# Side-chain substitutions in a minibinder against CysO

The target was the sulfur carrier protein CysO: MSVTVSIPTILRPHTGGEKRVTASGDTLEAVISDLEANYSGISERLVDPANPGKLHRFVNIYVNDEDVRFSGGLATEIADGDSVTILPAVAGG

The starting design was an 88-residue minibinder: SNYSPAQKREIAVDLGEEVIKIATRYLAKGRIDDPRLKRAAKKLKEAIAKGAPNKILIRELKIIRDGMAKVFPNLAKVTQTAINLLQQ

Structure prediction before any mutation:
């Protein structure tokens, strides 16, 4: 199972500058764990380190153009060929 | 934060391009039906390609943000992030 993940500019130091990377997993949480296995330090930018079951407050994630906060957050189901987009949000907003 | 103005612009342009992509798909699917937003997305794409000044990008981003705010507030917040970066 393979998905394309679009990496925002602010996170690209973790991916060596790659804008798009491939990851695997059948949930968003699994996809993020797979990213961490390949790009050390990226998970703490995406998952709240104090609450590992929740997305980081300053990130929005879209799966096939749908905001994952409306599809189960980290539990969002991922299918082969899905597109994952990671976008930073306004702090304190 | 510690980003230079050029780095802030790079981050904002990257965000703007992703917002255009998502908004364009929403327009194509009929989830957004807003001619002003559609024109602003096209103008922003052109302005980015031309290397237009920040104030031109901000103008189009504000129209896009406002067109999404009611139905897609989180995407409007991403758009606002891009605006804030360009204003620094």
């Amino acid at each position: 199972m393979s998905v394309t993940v679009s990496i925002p500019t602010i996170l690209r130091p973790h991916t060596g500058g790659e804008k798009r990377v491939t990851a695997s997993g059948d949930t968003l949480e699994a996809v993020i764990s797979d990213l961490e296995a390949n790009y050390s330090g990226i998970s703490e930018r995406l998952v709240d380190p104090a609450n590992p079951g929740k997305l980081h407050r300053f990130v929005n994630i879209y799966v096939n153009d749908e905001d994952v906060r409306f599809s189960g957050g980290l539990a969002t189901e991922i299918a082969d060929g899905d597109s994952v987009t990671i976008l930073p949000a306004v702090a304190g907003g | 934060s510690n980003y230079s103005p050029a780095q802030k612009r790079e981050i904002a342009v990257d965000l703007g391009e992703e917002v255009i992509k998502i908004a364009t798909r929403y327009l194509a699917k009929g989830r957004i039906d807003d001619p002003r937003l559609k024109r602003a997305a096209k103008k922003l794409k052109e302005a980015i390609a031309k290397g237009a000044p920040n104030k031109i990008l901000i103008r189009e981003l504000k129209i896009i943000r406002d067109g999404m705010a009611k139905v897609f507030p989180n995407l409007a917040k991403v758009t606002q992030t891009a605006i804030n970066l360009l204003q620094q």

The site on CysO centered on the largely nonpolar surface of strand residues Y62, T85, L87 and P88. It was flanked by a short helix carrying T9, I10 and R12, an acidic loop from D65 to D67, and the tail from A89 to G93. The binder faced it mainly with helices 1 and 4.

Nothing was measured in the laboratory; all structures and effects on binding were model predictions. Each mutant was made from, and compared with, the current lead, meaning the best design up to that point. Below, CysO residues are marked as the target's, and all others belong to the binder.

## E18H

In helix 1, E18 formed a salt bridge with target K19 and lay against target L87. With histidine in its place, the mutant ranked about level with the starting design and was not kept. H18 touched target Y62, T85 and L87, and the binder shifted so that E17 took over the salt bridge. The gains and losses may simply have balanced.

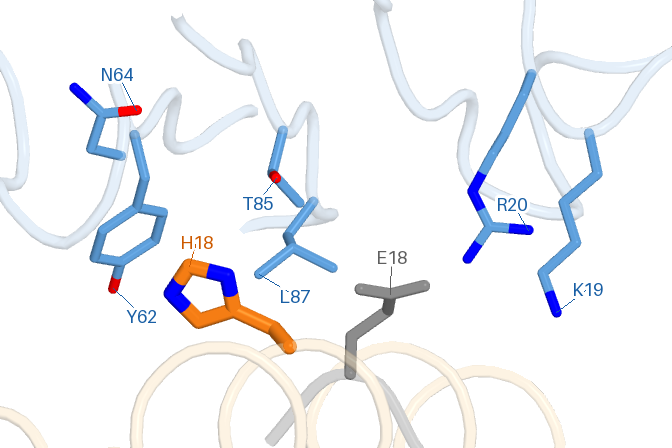
E18H, with the old side chain in gray, the new one in orange, and target residues including K19, Y62, T85 and L87 in blue. Only one of the repeated predictions is pictured each time, with dashes for its possible hydrogen bonds; a bond that most other predictions lack is treated as absent in the text.

## K29Q, R31A and K77Y

Three basic residues were replaced together. Loop residue R31 had paired with target E66, while K29 in helix 1 and K77 in helix 4 had no lasting partners. The mutant scored below the starting design, and it could not be placed reliably on CysO. Less positive charge beside the acidic loop was a plausible cause, though no single substitution could be blamed.

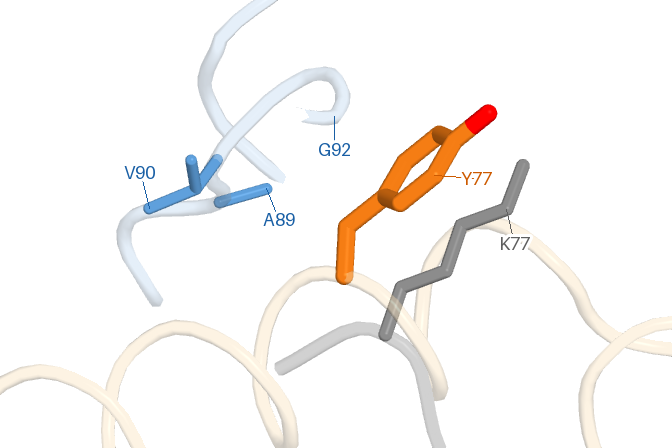
K77Y with target A89, V90 and G92.

## E17D, Y26H and K29R

These substitutions all fell in helix 1, where E17 grazed target K19, Y26 rested on target D65 and hydrogen-bonded to its backbone, and K29 was free. The calculation disfavored the combination. The binding geometry became uncertain, so the loss of the tyrosine's contacts was only one possible explanation.

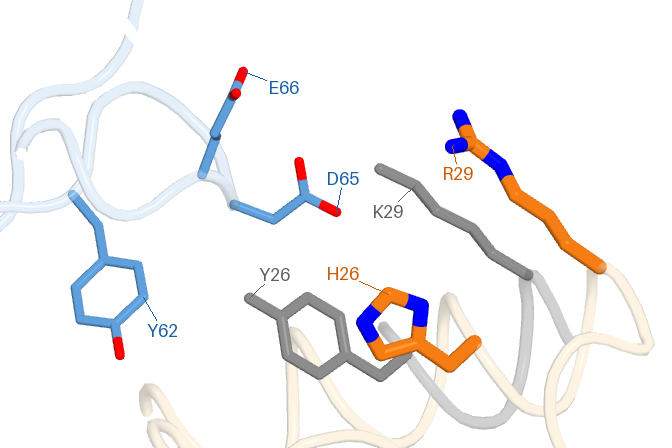
Y26H and K29R with target Y62, D65 and E66.

## T79V

T79, in helix 4, made no persistent contact with CysO. Exchanging it for valine left the ranking essentially unchanged, and the starting design remained the current lead. Valine also stayed clear of the target, so the methyl group that replaced the hydroxyl presumably had nothing to add at the interface.

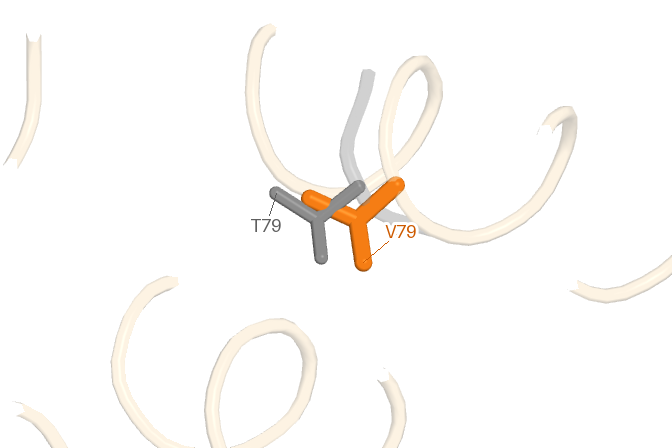
T79V, with no target residue close enough to draw.

## R25S

R25, in helix 1, lay against target D65 and formed a salt bridge with it. A mutant with serine here ranked higher and became the current lead. S25 kept contact with the aspartate through a hydrogen bond, and K29 gained a salt bridge to target E66, although D14 lost its packing against target T9. A short polar side chain probably fitted this spot better and left room for its neighbor to reach the acidic loop.

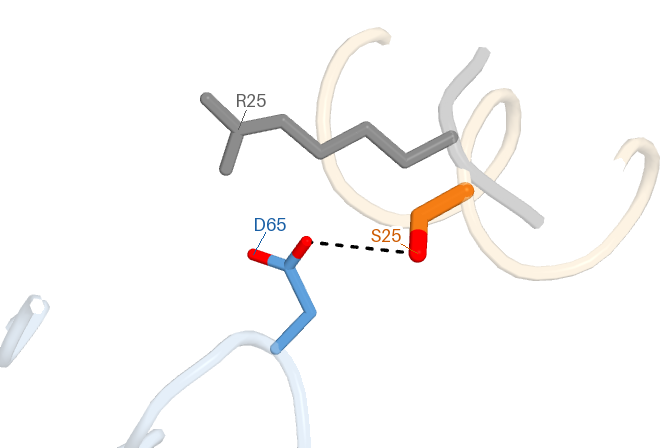
R25S beside target D65.

## T79I

T79, still without a partner on CysO, was next changed to isoleucine. The mutant scored on a par with the current lead, and threonine was retained. Like valine, the larger side chain found no regular contact, suggesting that this position lay outside the working interface.

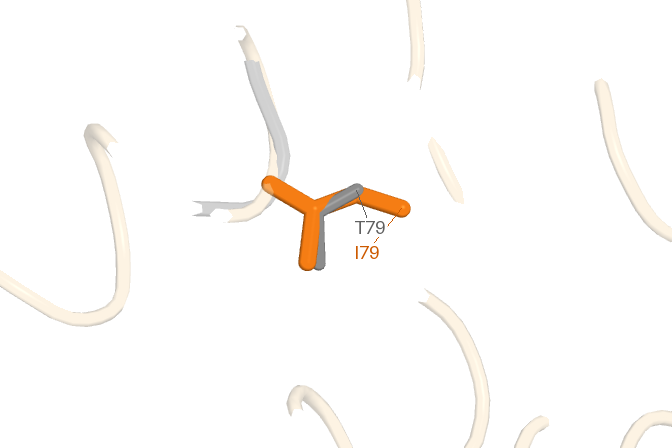
T79I, with no target residue within drawing range.

## E18G

In the current lead, E18 rested against target T85 and L87. Substitution with glycine removed the side chain altogether. This mutant ranked far higher and was carried forward, with R25S, as the current lead.

G18 only brushed target L87, but K21 gained a hydrogen bond to target T85. D14 packed against target T9 again while giving up a salt bridge to target K19, and Y26 lost its packing on target D65. Glycine usually costs a helix some stability, yet here it may have let helix 1 settle more closely against the strands. Because histidine had removed the negative charge without benefit, reduced bulk was the likelier explanation.

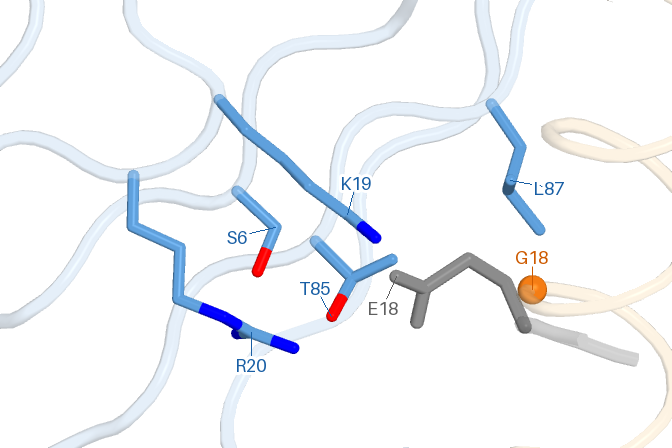
E18G with target residues including K19, T85 and L87.

## I22A, Y26K and N74L

In helix 1, I22 sat against target Y62 and D65, and Y26 hydrogen-bonded to the backbone of that aspartate. In helix 4, N74 lightly touched target N60, D67 and R69. Replacing all three gave a mutant that scored far below the current lead. No dependable model of the complex emerged. Shortening I22 may have left a gap over the target's tyrosine, but that effect could not be separated from the others.

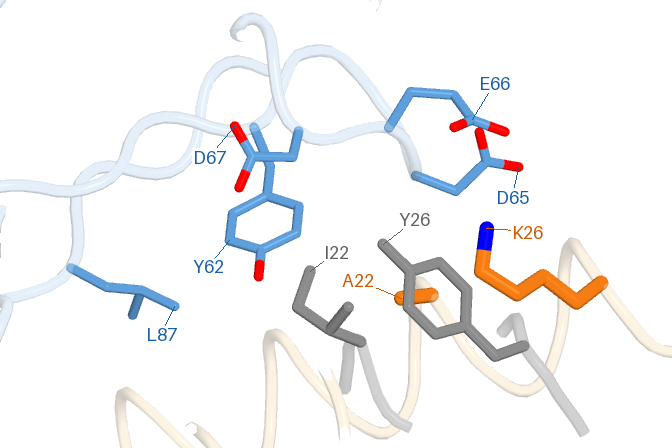
I22A and Y26K with target Y62, D65, E66, D67 and L87.

## K21T

From helix 1, K21 now formed a salt bridge with target D65 and a hydrogen bond with target T85. Threonine in its place was strongly disfavored by the calculation. T21 reached neither partner, the binder shifted, and I11 lost contact with target T9 and I10. New contacts, including a salt bridge from R31 to target D65, evidently did not compensate. The length and charge of lysine appeared to hold the helix in position.

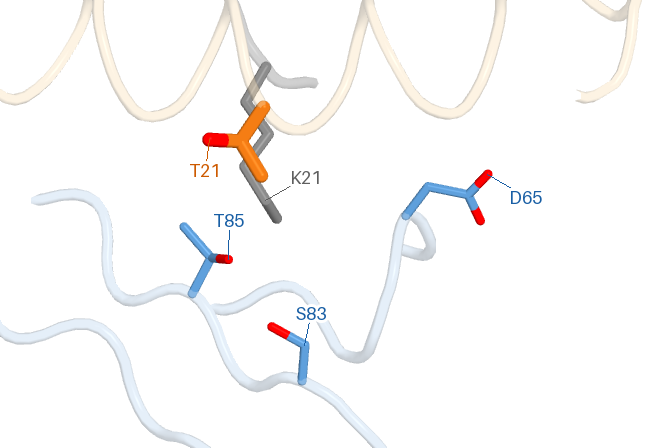
K21T with target D65, S83 and T85.

## L75F

L75, in helix 4, made only glancing contact with target Y62 and L87. Enlarging it to phenylalanine made no appreciable difference to the ranking, and the substitution was not adopted. The ring merely skimmed target N60 and Y62, which may be why its size brought no advantage. Added contacts from K29 to the backbone of target N64, and from V78 to target N60, did not tip the balance.

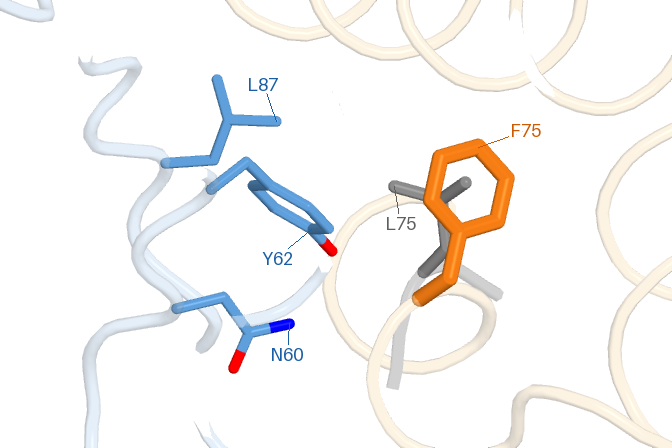
L75F with target N60, Y62 and L87.

## D14A

D14, in helix 1, packed against target T9, hydrogen-bonded to its side chain and backbone, and formed a salt bridge with target R12. When it was trimmed to alanine, the design ranked far lower. A14 kept only faint contact with those residues, and the rest of the interface was unchanged. The loss therefore pointed to the carboxylate, a group well suited to accepting hydrogen bonds at the start of a helix while pairing with a nearby arginine.

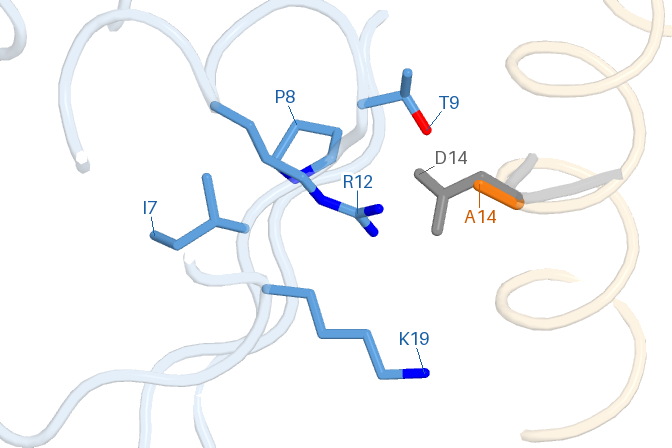
D14A with target residues including P8, T9 and R12.

## Y3T

Y3, in the N-terminal loop, brushed target I10, A91 and G93. The threonine mutant scored below the current lead. T3 had no sustained contact with CysO, but the interactions lost were so light that they offered little explanation.

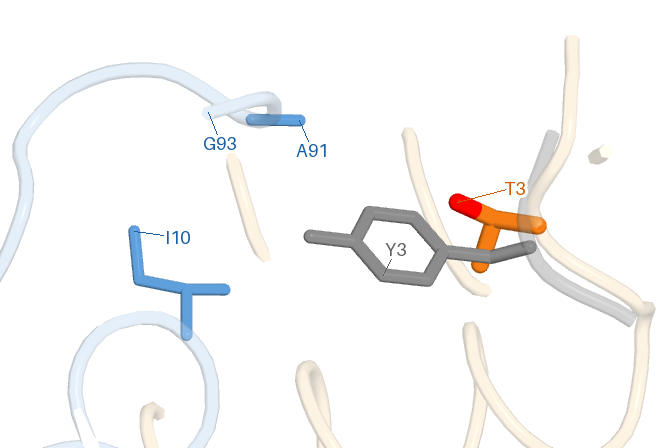
Y3T with target I10, A91 and G93.

## L15V

L15, in helix 1, lay against target P88. Shortening it to valine placed the mutant far below the current lead. V15 still touched the proline, while E10 lost contact with target T9 and V78 gained contact with target N60. These small changes did not account for so large a drop. Valine branches close to the backbone and may have suited the helix, or filled the space, less well.

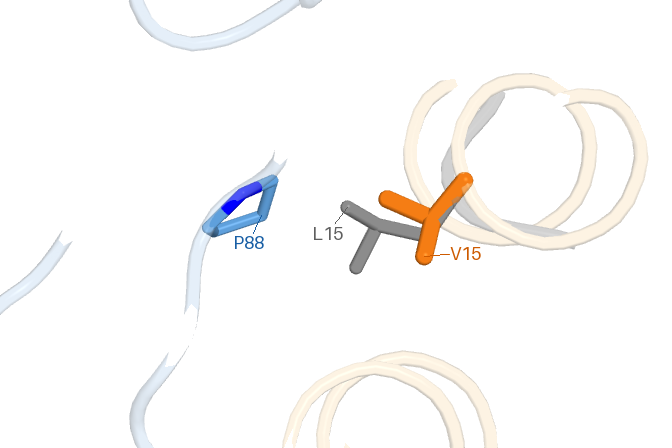
L15V beside target P88.

## K29R, E60Q and K77E

K29 formed a salt bridge with target E66, E60 in helix 3 had no regular partner on CysO, and K77 just reached target A89. The triple mutant was favored by the calculation and became the current lead.

R29 kept the salt bridge and added a hydrogen bond to the backbone of target D65. E77 packed against target A89, and Q60 stayed out of contact. Arginine's broad guanidinium group can engage neighboring acceptors at once, which may have helped. However, none of these substitutions was tested alone, and K29R had also appeared in an earlier, lower-ranking combination.

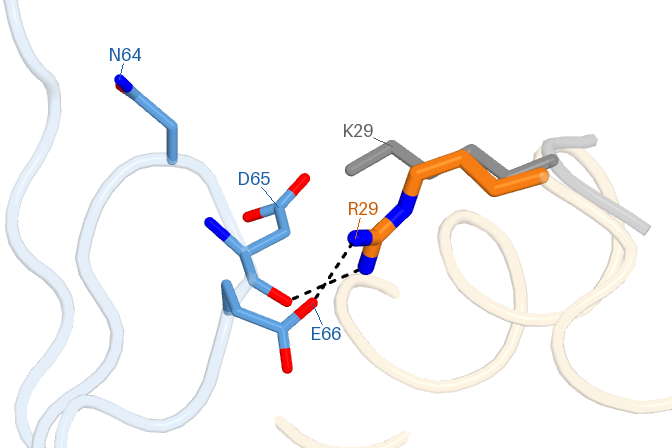
K29R with target N64, D65 and E66.

## D14K

D14 still held its hydrogen bonds to target T9 and its salt bridge to target R12. Reversing its charge with lysine produced a mutant that ranked far lower, and the model found no convincing placement for it. Lysine could not accept those hydrogen bonds and would probably repel the arginine. Together with D14A, this supported a need for the acidic group.

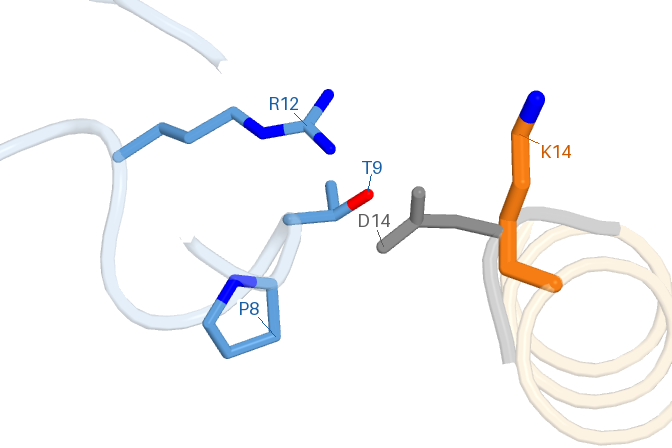
D14K with target P8, T9 and R12.

## I11S, V78L and T81W

I11, in helix 1, covered target T9 and I10. In helix 4, V78 touched target L87, while T81 lay along target A89 to A91 and hydrogen-bonded to the backbone of target A89. The calculation heavily disfavored replacing the three together.

S11 lost its hold on the target. L78 made broader contact, but W81 lacked the backbone hydrogen bond. K21, R29 and E77 also lost interactions, although Y26 regained one. Lost nonpolar packing at position 11 and crowding near the tail could both have contributed.

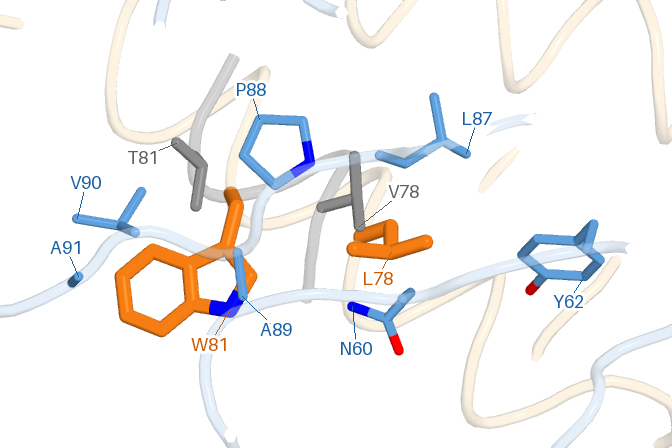
V78L and T81W with target residues including N60, L87, A89 and V90.

## Y3N

Y3, loosely touching target I10 and A91 to G93, was changed to asparagine. The mutant ranked about even with the current lead, which was retained. Like threonine before it, N3 made no lasting contact. The contacts thus did not explain why one substitution was tolerated and the other was not.

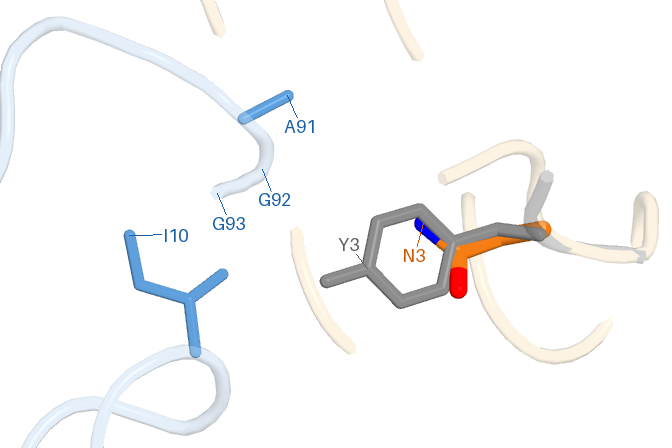
Y3N with target I10, A91, G92 and G93.

## The resulting design

The best design carried E18G, R25S, K29R, E60Q and K77E: SNYSPAQKREIAVDLGEGVIKIATSYLARGRIDDPRLKRAAKKLKEAIAKGAPNKILIRQLKIIRDGMAKVFPNLAEVTQTAINLLQQ

It ranked far above the starting design, and its interface was predicted with confidence.

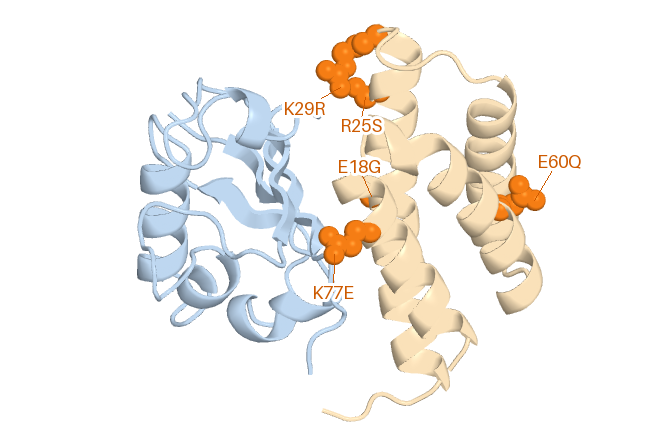
The final complex, with CysO in pale blue, the binder in pale orange, and side chains that differ from the start as orange spheres.

## What the predictions favored against CysO

The predictions favored polar anchors along helix 1: aspartate at 14 for target T9 and R12, and lysine at 21 for target D65 and T85. Small residues were preferred nearby, with glycine at 18 over the strands and serine at 25 against target D65. Arginines at 29 and 31 complemented the acidic loop, although their separate contributions were not established.

Among the nonpolar contacts, leucine at 15 was strongly preferred to valine against target P88. I11 covered the target's short helix, I22 and V78 met target Y62 and L87, and T81 hydrogen-bonded to the tail, but support for these four came only from combined mutants.

The calculations argued against removing or reversing the charge at 14, or shortening 15 or 21. Less directly, they argued against stripping positive charge near the acidic loop, shrinking 11 or 22, replacing Y26, or adding bulk at 78 and 81. Larger or more hydrophobic side chains at 75 and 79 brought no predicted gain in binding.